# Tuning a minibinder against a DUF6915 domain-containing protein

The target is a DUF6915 domain-containing protein.

Target sequence: MTPWKHSESSVQKWGGEPEDYIEIHQWLDETKQYTGDWRHRAMRHHSAGVEWGIKKFGHAIVSSNGRKVPVKMILERHITEDCGFVPTPQDWLNTMTVQPWMLKVQKKSIEMKLVVE

Starting binder sequence: SPETREEFDRALAFAREAAARGMTVSEAIAEIKREARNGREFILLSIVAVGYYDGLEPNLQMILN

Co-folded model of the target and the binder:
């Protein structure tokens, strides 16, 4: 999903406008510019990245509909949409085989072969 | 484990040296892409570099948990 599509998903969950959420979703996905592929998610799509995002954005935002939304929930929803769950950094580090959650898991078979660089 | 701790310490040293040389995070990741010998090394170096450049050095220890 793109950062904008994640923002639309946030609006469906908590209301307001996509612009209320886009900065958080862009931050999670900005690492894509470094690798150009799914490997970028290893950098921030994990439980440590959730804590780092809370330090960057604070504990909550107020959406344009007046709702106080926990930043933890926004971050975890994004990562879950991409990976199917919130991995730990160790989940990323200890896997030598490409797992479905490293890719957009909803559209890929778990038998995808690993290309290790 | 002691080995994971050593890998982490080396990754942190790399990030500190890259920053001290005036490299951007993008340049640091490009060097990691060239130097990493396997997927694990790429992942660890990259997680630490991104966290370091974001000013999160005190919080990087959580990677070991």
């Amino acid at each position: 999903m793109t950062p904008w599509k994640h923002s639309e998903s946030s609006v469906q969950k908590w209301g307001g406008e996509p612009e209320d959420y886009i900065e958080i979703h862009q931050w999670l996905d900005e690492t894509k510019q470094y690798t150009g592929d799914w490997r970028h998610r290893a950098m921030r799509h994990h439980s440590a990245g959730v804590e780092w995002g809370i330090k960057k954005f604070g504990h909550a935002i107020v959406s344009s509909n007046g709702r106080k939304v926990p930043v933890k929930m926004i971050l975890e929803r994004h990562i879950t949409e991409d990976c199917g769950f919130v991995p730990t950094p160790q989940d990323w580090l200890n896997t030598m085989t490409v797992q479905p959650w490293m890719l957009k898991v909803q559209k890929k078979s778990i038998e995808m072969k690993l290309v290790v660089e | 484990s002691p080995e994971t701790r050593e890998e982490f310490d080396r990754a942190l040293a790399f990030a500190r040296e890259a920053a001290a040389r005036g490299m951007t995070v993008s340049e640091a990741i490009a060097e990691i892409k060239r130097e990493a010998r396997n997927g694990r090394e790429f992942i660890l170096l990259s997680i630490v570099a991104v966290g370091y450049y974001d000013g999160l050095e005190p919080n990087l220890q959580m990677i070991l948990n």

All structures and binding effects here are computed estimates, and confirming them would take experiments.

## 1. Mutant F42A/M62I

Q: What happens when the starting binder takes F42A in helix 3 and M62I in helix 4?

A: The pair is predicted to be harmless, and the starting design remains the current lead. Phe42 rests against the target's Arg39, a contact that the small alanine gives up. Ile62 meets the target's Ala48 and Glu51 just as methionine does. Neither original side chain appears essential.

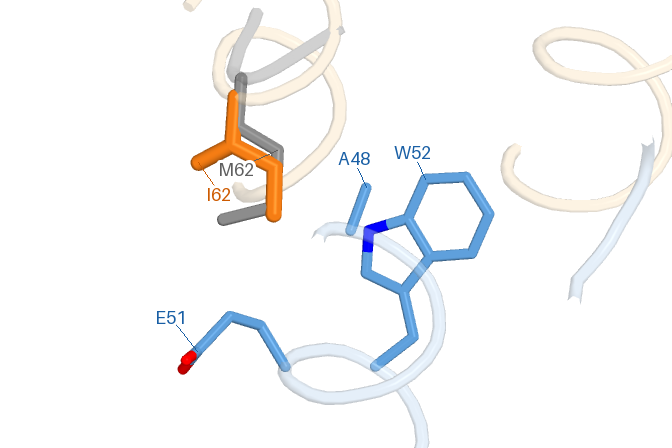
M62I near target Ala48, Glu51 and Trp52, with the old side chain in gray, the new one in orange and target residues in blue. The close-ups each come from a single predicted structure, whose polar contacts are dashed; the discussion ignores those that don't recur across predictions.

## 2. Mutant K33Q

Q: Does removing a positive charge from helix 2 with K33Q matter?

A: Predicted binding is about the same, so Lys33 stays. Lysine only grazes the target's Tyr34 and Thr35, and glutamine brushes those two plus Arg39. Elsewhere, gains and losses seem to balance: binder Phe42 picks up target Met43, for instance, while binder Arg40 loses its hydrogen bond to target Asn94.

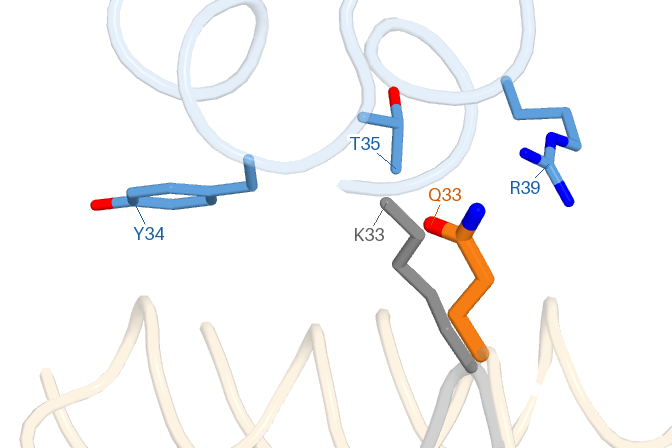
K33Q beside target Tyr34, Thr35 and Arg39.

## 3. Mutant I63L

Q: How does I63L, which moves a side-chain branch in helix 4, fare?

A: It is predicted to be neutral and is not kept. Ile63 touches the target's Trp52 and Pro89, while leucine retains only Pro89. Both make a backbone hydrogen bond with target Gln90, a kind of contact that may be fairly indifferent to this swap.

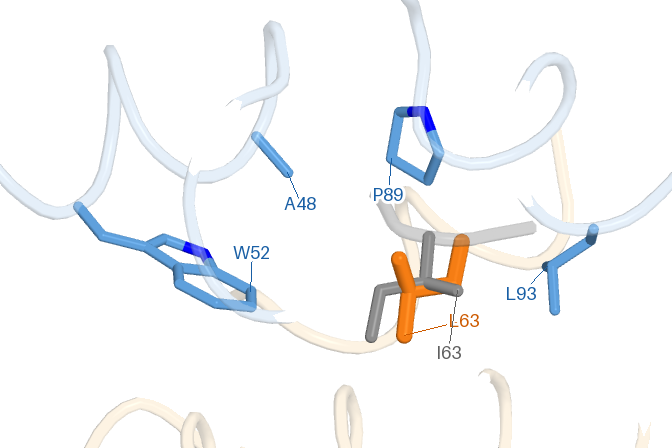
I63L among target Ala48, Trp52, Pro89 and Leu93.

## 4. Mutant D54Q/N65H

Q: What comes of pairing D54Q in helix 3 with N65H at the binder's tail?

A: This mutant is predicted to destabilize the complex severely and is dropped. Asp54 forms a salt bridge with the target's Arg44, whereas Asn65 hardly reaches target Gln90. The mutant cannot be placed reliably, so its contacts are unknown. Neutral glutamine cannot form a salt bridge, making D54Q the likelier cause, but the two substitutions are not tested separately.

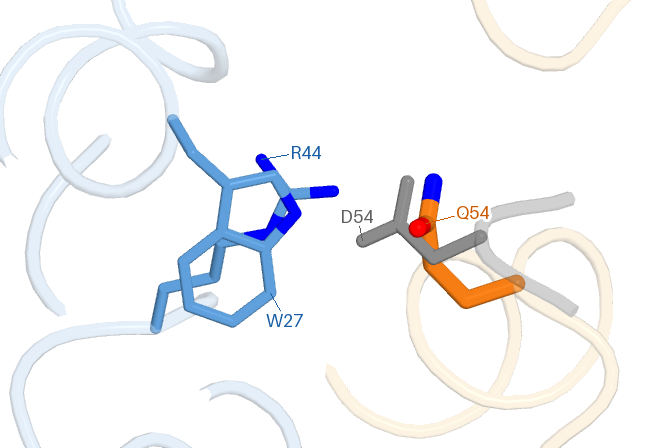
D54Q with target Trp27 and Arg44.

## 5. Mutant S26P/I29V

Q: How does helix 2 respond to S26P/I29V?

A: The substitutions are predicted to be harmless, and the current lead stands. Pro26 lies against the target's Tyr34 as serine does, and Val29 keeps isoleucine's contacts with target Tyr34 and Met43. This patch seems to accept modest changes in shape.

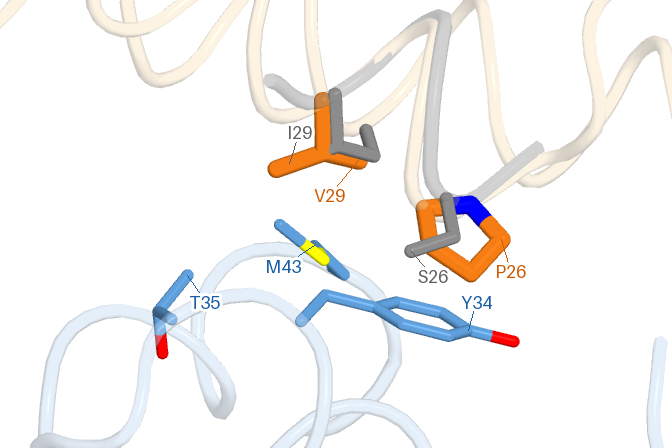
S26P and I29V near target Tyr34, Thr35 and Met43.

## 6. Mutant R40I

Q: What does R40I, a charged-to-hydrophobic swap in helix 3, do?

A: The mutant is predicted to bind far more weakly, so Arg40 stays. Arginine lies along the target's Leu93 and hydrogen bonds to that residue's backbone and to target Asn94. With isoleucine, no dependable binding arrangement emerges. Mutants 2 and 3 lose the Asn94 bond harmlessly, so arginine's reach or charge may matter more than any single hydrogen bond.

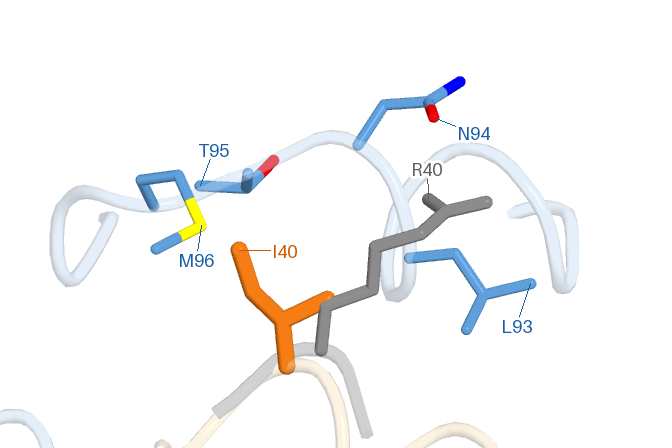
R40I laid onto the earlier design's pose, near target Leu93, Asn94, Thr95 and Met96.

## 7. Mutant V25P/L56M

Q: What follows from V25P in helix 2 together with L56M in the loop after helix 3?

A: The pair is predicted to stabilize the complex, and both substitutions enter the current lead. Pro25 keeps valine's contact with target Tyr34, and Met56, like leucine, sits against target Trp52 and Lys55. Elsewhere, binder Arg40 and Ile47 lose their contacts with target Asn94 and Trp52, respectively.

These contacts do not explain the gain. Flexible methionine might fit more snugly, or proline might steady the start of its helix, but neither can be credited alone.

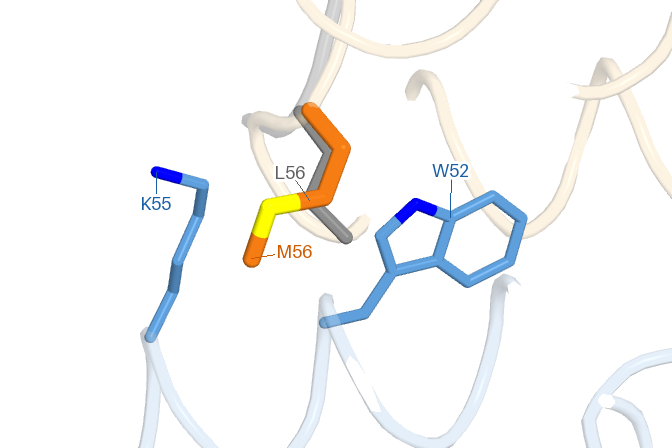
L56M beside target Trp52 and Lys55.

## 8. Mutant S26D/N59F

Q: Do an acid in helix 2 and an aromatic ring before helix 4, S26D/N59F, change things?

A: Together they are predicted to be neutral, and neither is carried forward. Asp26 touches target Tyr34 as serine does. Phe59 settles against target Lys55, which Asn59 only skims in the current lead, yet that closer contact brings the pair no clear benefit.

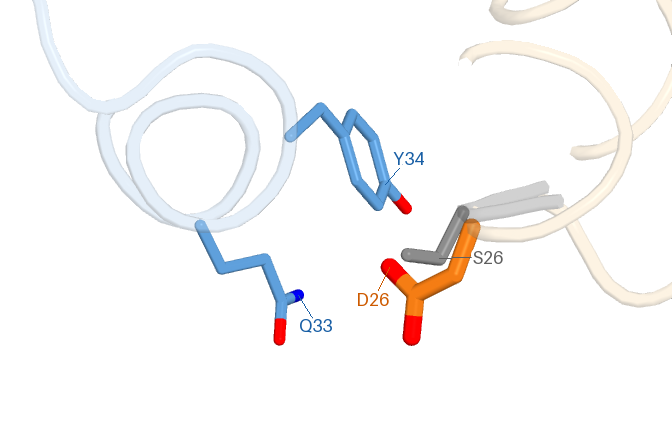
S26D next to target Gln33 and Tyr34.

## 9. Mutant M62Q

Q: What if M62Q places a polar amide in helix 4?

A: The substitution is predicted to be harmless, leaving the current lead unchanged. Met62 contacts target Ala48 and Glu51, while Gln62 keeps only Ala48. Methionine's packing against Glu51 apparently contributes little.

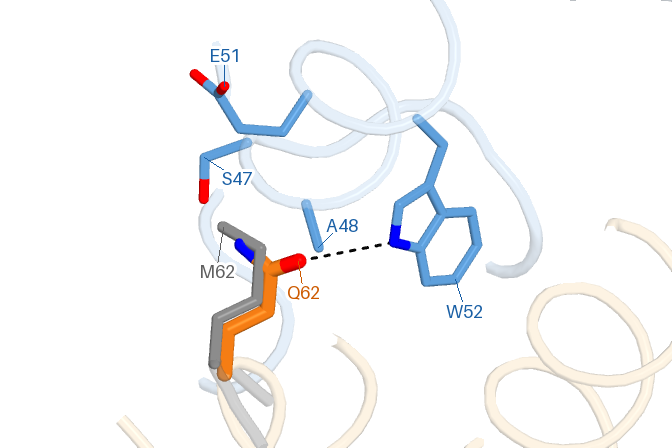
M62Q with target Ser47, Ala48, Glu51 and Trp52.

## 10. Mutant G51A/M62Q

Q: And if M62Q comes with G51A in helix 3?

A: This mutant is predicted to bind more tightly and becomes the current lead. Binder Gly51 scarcely reaches the target's Trp52, whereas alanine packs against it. Gln62 trades methionine's packing on target Ala48 and Glu51 for hydrogen bonds to Glu51 and Trp52, and also leans on that tryptophan. Binder Leu60 loses touch with Trp52.

Since M62Q alone is neutral, G51A appears to make the difference, by itself or in partnership with glutamine. Its methyl group may fill a small gap, and alanine also favors a helix more than glycine does.

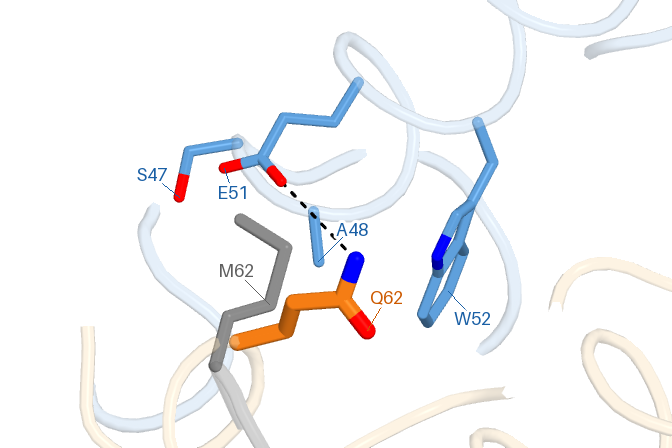
M62Q in the double mutant, near target Ser47, Ala48, Glu51 and Trp52.

## 11. Mutant K33Q

Q: How does K33Q behave in helix 2 of the updated lead?

A: Again it is predicted to be neutral, and it is not kept. Lys33 now sits close to the target's Arg39, positive beside positive, and glutamine replaces that pairing with a hydrogen bond. The binder also shifts, letting its Asn59 hydrogen bond to target Glu51 and Trp52. The contacts look favorable and leave the lack of improvement unexplained.

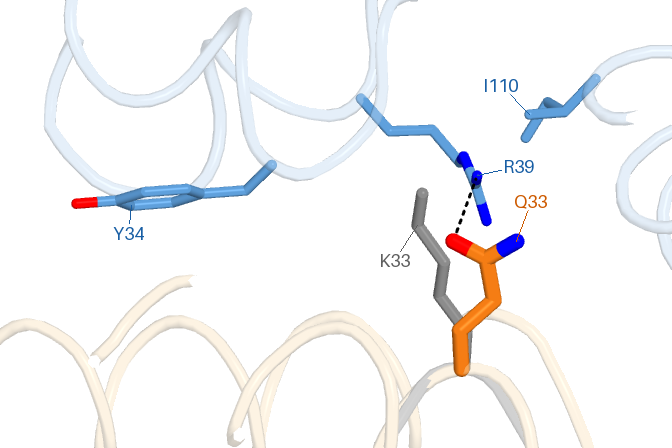
K33Q near target Tyr34, Arg39 and Ile110, with the old binder laid onto the new pose.

## 12. Mutant M56I

Q: What is the effect of M56I, one hydrophobic loop residue for another?

A: It is predicted to be very harmful, so Met56 stays. Methionine spans the target's Trp52 and Lys55, but isoleucine touches only Trp52. Binder Asp54 also ends up near the similarly negative Glu30 of the target. Isoleucine branches right next to the backbone, which may deny it the reach that both leucine and methionine have here.

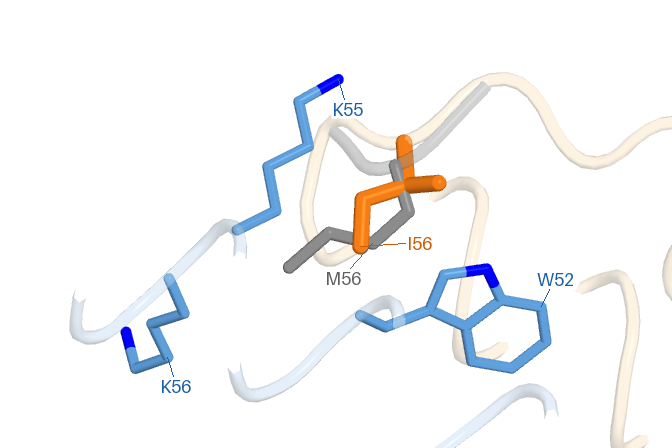
M56I beside target Trp52, Lys55 and Lys56.

## 13. Mutant D54Y

Q: What happens when D54Y puts an aromatic ring in helix 3?

A: Much weaker binding is predicted, and the mutant is set aside. Tyrosine cannot reproduce aspartate's salt bridge with target Arg44, and the binder's placement becomes uncertain. Bulk may contribute, but alongside mutant 4 this suggests that the negative charge matters.

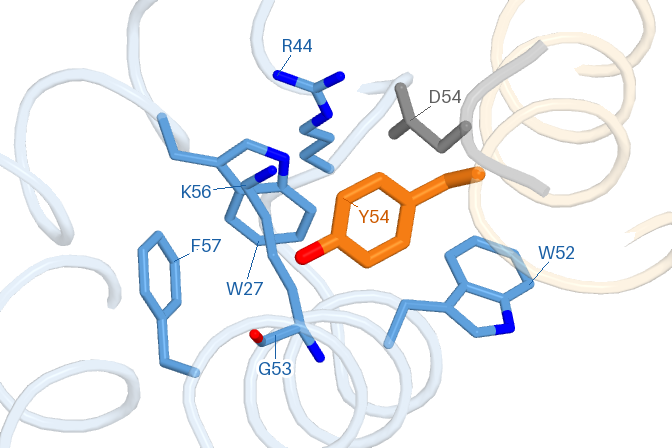
D54Y laid onto the earlier design's pose, among target residues including Trp27, Arg44 and Trp52.

## 14. Mutant K33T

Q: How does a short polar residue, K33T, suit helix 2?

A: The swap is predicted to be harmless, and the current lead holds. Threonine removes lysine's positive charge from beside target Arg39 but makes no lasting contact of its own. As with glutamine, relieving that repulsion seems to be worth little.

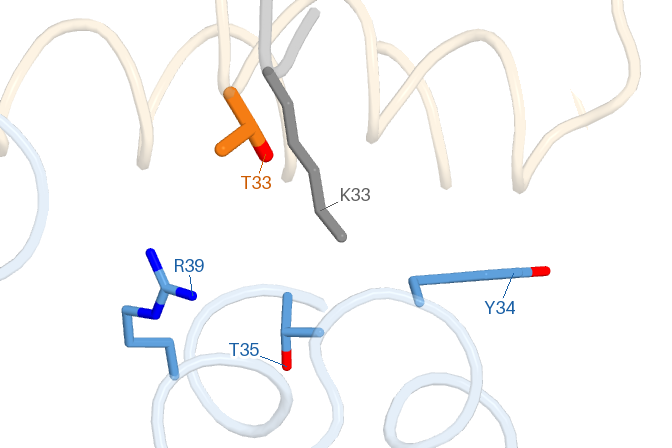
K33T near target Tyr34, Thr35 and Arg39.

## 15. Mutant M56H

Q: What does M56H do in the loop after helix 3?

A: It is predicted to destabilize the complex greatly and is discarded. Like isoleucine, histidine keeps methionine's contact with target Trp52 and loses the one with Lys55. A rigid, polar ring probably matches the tryptophan and the hydrocarbon part of the lysine less well than a pliable, nonpolar chain.

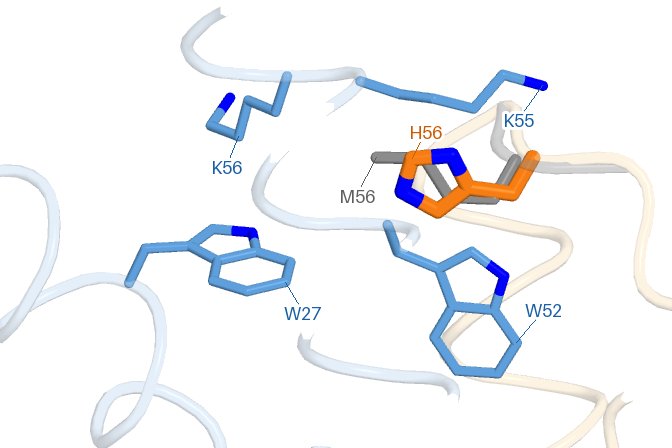
M56H with target Trp27, Trp52, Lys55 and Lys56.

## 16. Mutant I47Y/A51S

Q: How does helix 3 take the two hydroxyl-bearing residues of I47Y/A51S?

A: The combination is predicted to be highly harmful, and neither substitution is kept. In the current lead, Ile47 nestles against target Ala42 and Trp52, and Ala51 meets the same tryptophan. The mutant yields no trustworthy bound structure. Tyrosine may be too large for this nonpolar patch, or serine too polar, and the pair cannot tell us which.

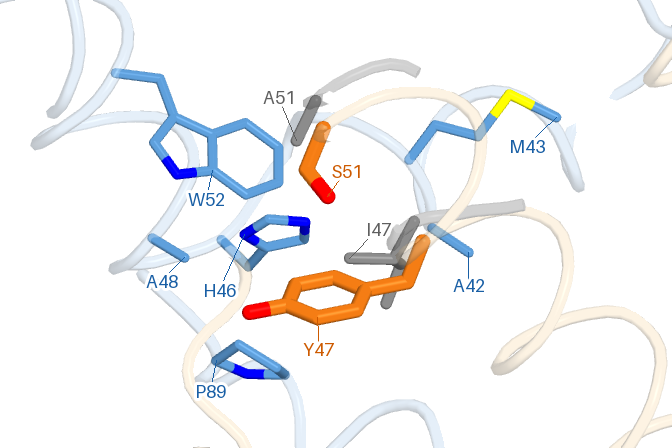
I47Y and A51S among target residues including Ala42, Met43, His46 and Trp52.

## 17. Mutant I63V

Q: What results when I63V trims one carbon from a helix 4 side chain?

A: The substitution is predicted to be helpful and joins the current lead. In the preceding lead, Ile63 offers only a backbone hydrogen bond with target Gln90, whereas Val63 rests on target Trp52. Binder Pro58 also reaches Trp52, and binder Phe42 gains target Met43.

In exchange, binder Arg40 loses its hydrogen bond to the backbone of target Leu93, binder Leu44 leaves that leucine, and binder Asp54 nears target Glu30. The smaller side chain may let the binder settle better around Trp52, enough to outweigh these changes.

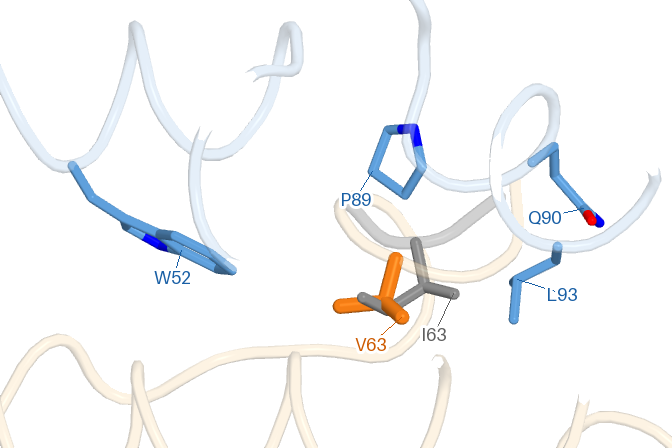
I63V near target Trp52, Pro89, Gln90 and Leu93.

## The final design and what the target wants

The best design overall is mutant 17, which carries V25P/G51A/L56M/M62Q/I63V and is predicted to bind far more tightly than the starting binder.

Final binder sequence: SPETREEFDRALAFAREAAARGMTPSEAIAEIKREARNGREFILLSIVAVAYYDGMEPNLQQVLN

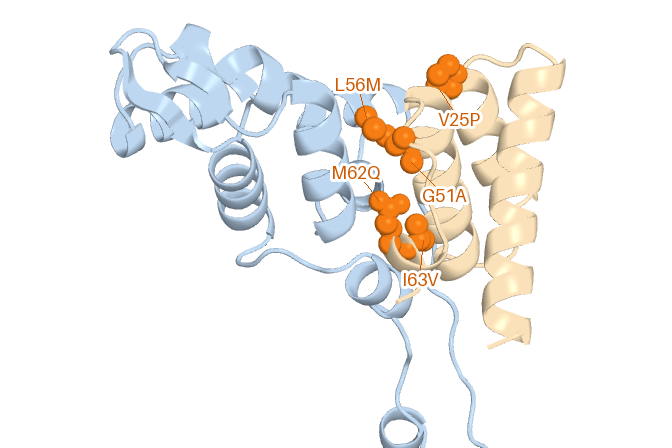
The whole final complex, with the target in pale blue, the binder in pale orange and the side chains that differ from the start as orange spheres.

The predictions favor a close, mostly nonpolar fit around the target's Trp52. The binder supplies it with Ile47, a small Ala51, a flexible Met56 that also reaches target Lys55, Pro58 and a compact Val63. In the company of Ala51, Gln62 adds hydrogen bonds to target Glu51 and Trp52.

They also favor keeping two charged binder residues: Asp54, paired with target Arg44, and the long Arg40, against target Leu93. Binder Pro25, Ile29, Ile43 and Val50 extend the nonpolar surface over target Tyr34, Ala42 and Met43. Binder positions 26, 29, 33, 42, 59 and 62 tolerate the alternatives tried, so they look like places with room for variation.

The changes to avoid, by these predictions, are removing the acid at binder position 54, putting isoleucine at 40, putting isoleucine or histidine at 56, and combining a bulky residue at 47 with a polar one at 51.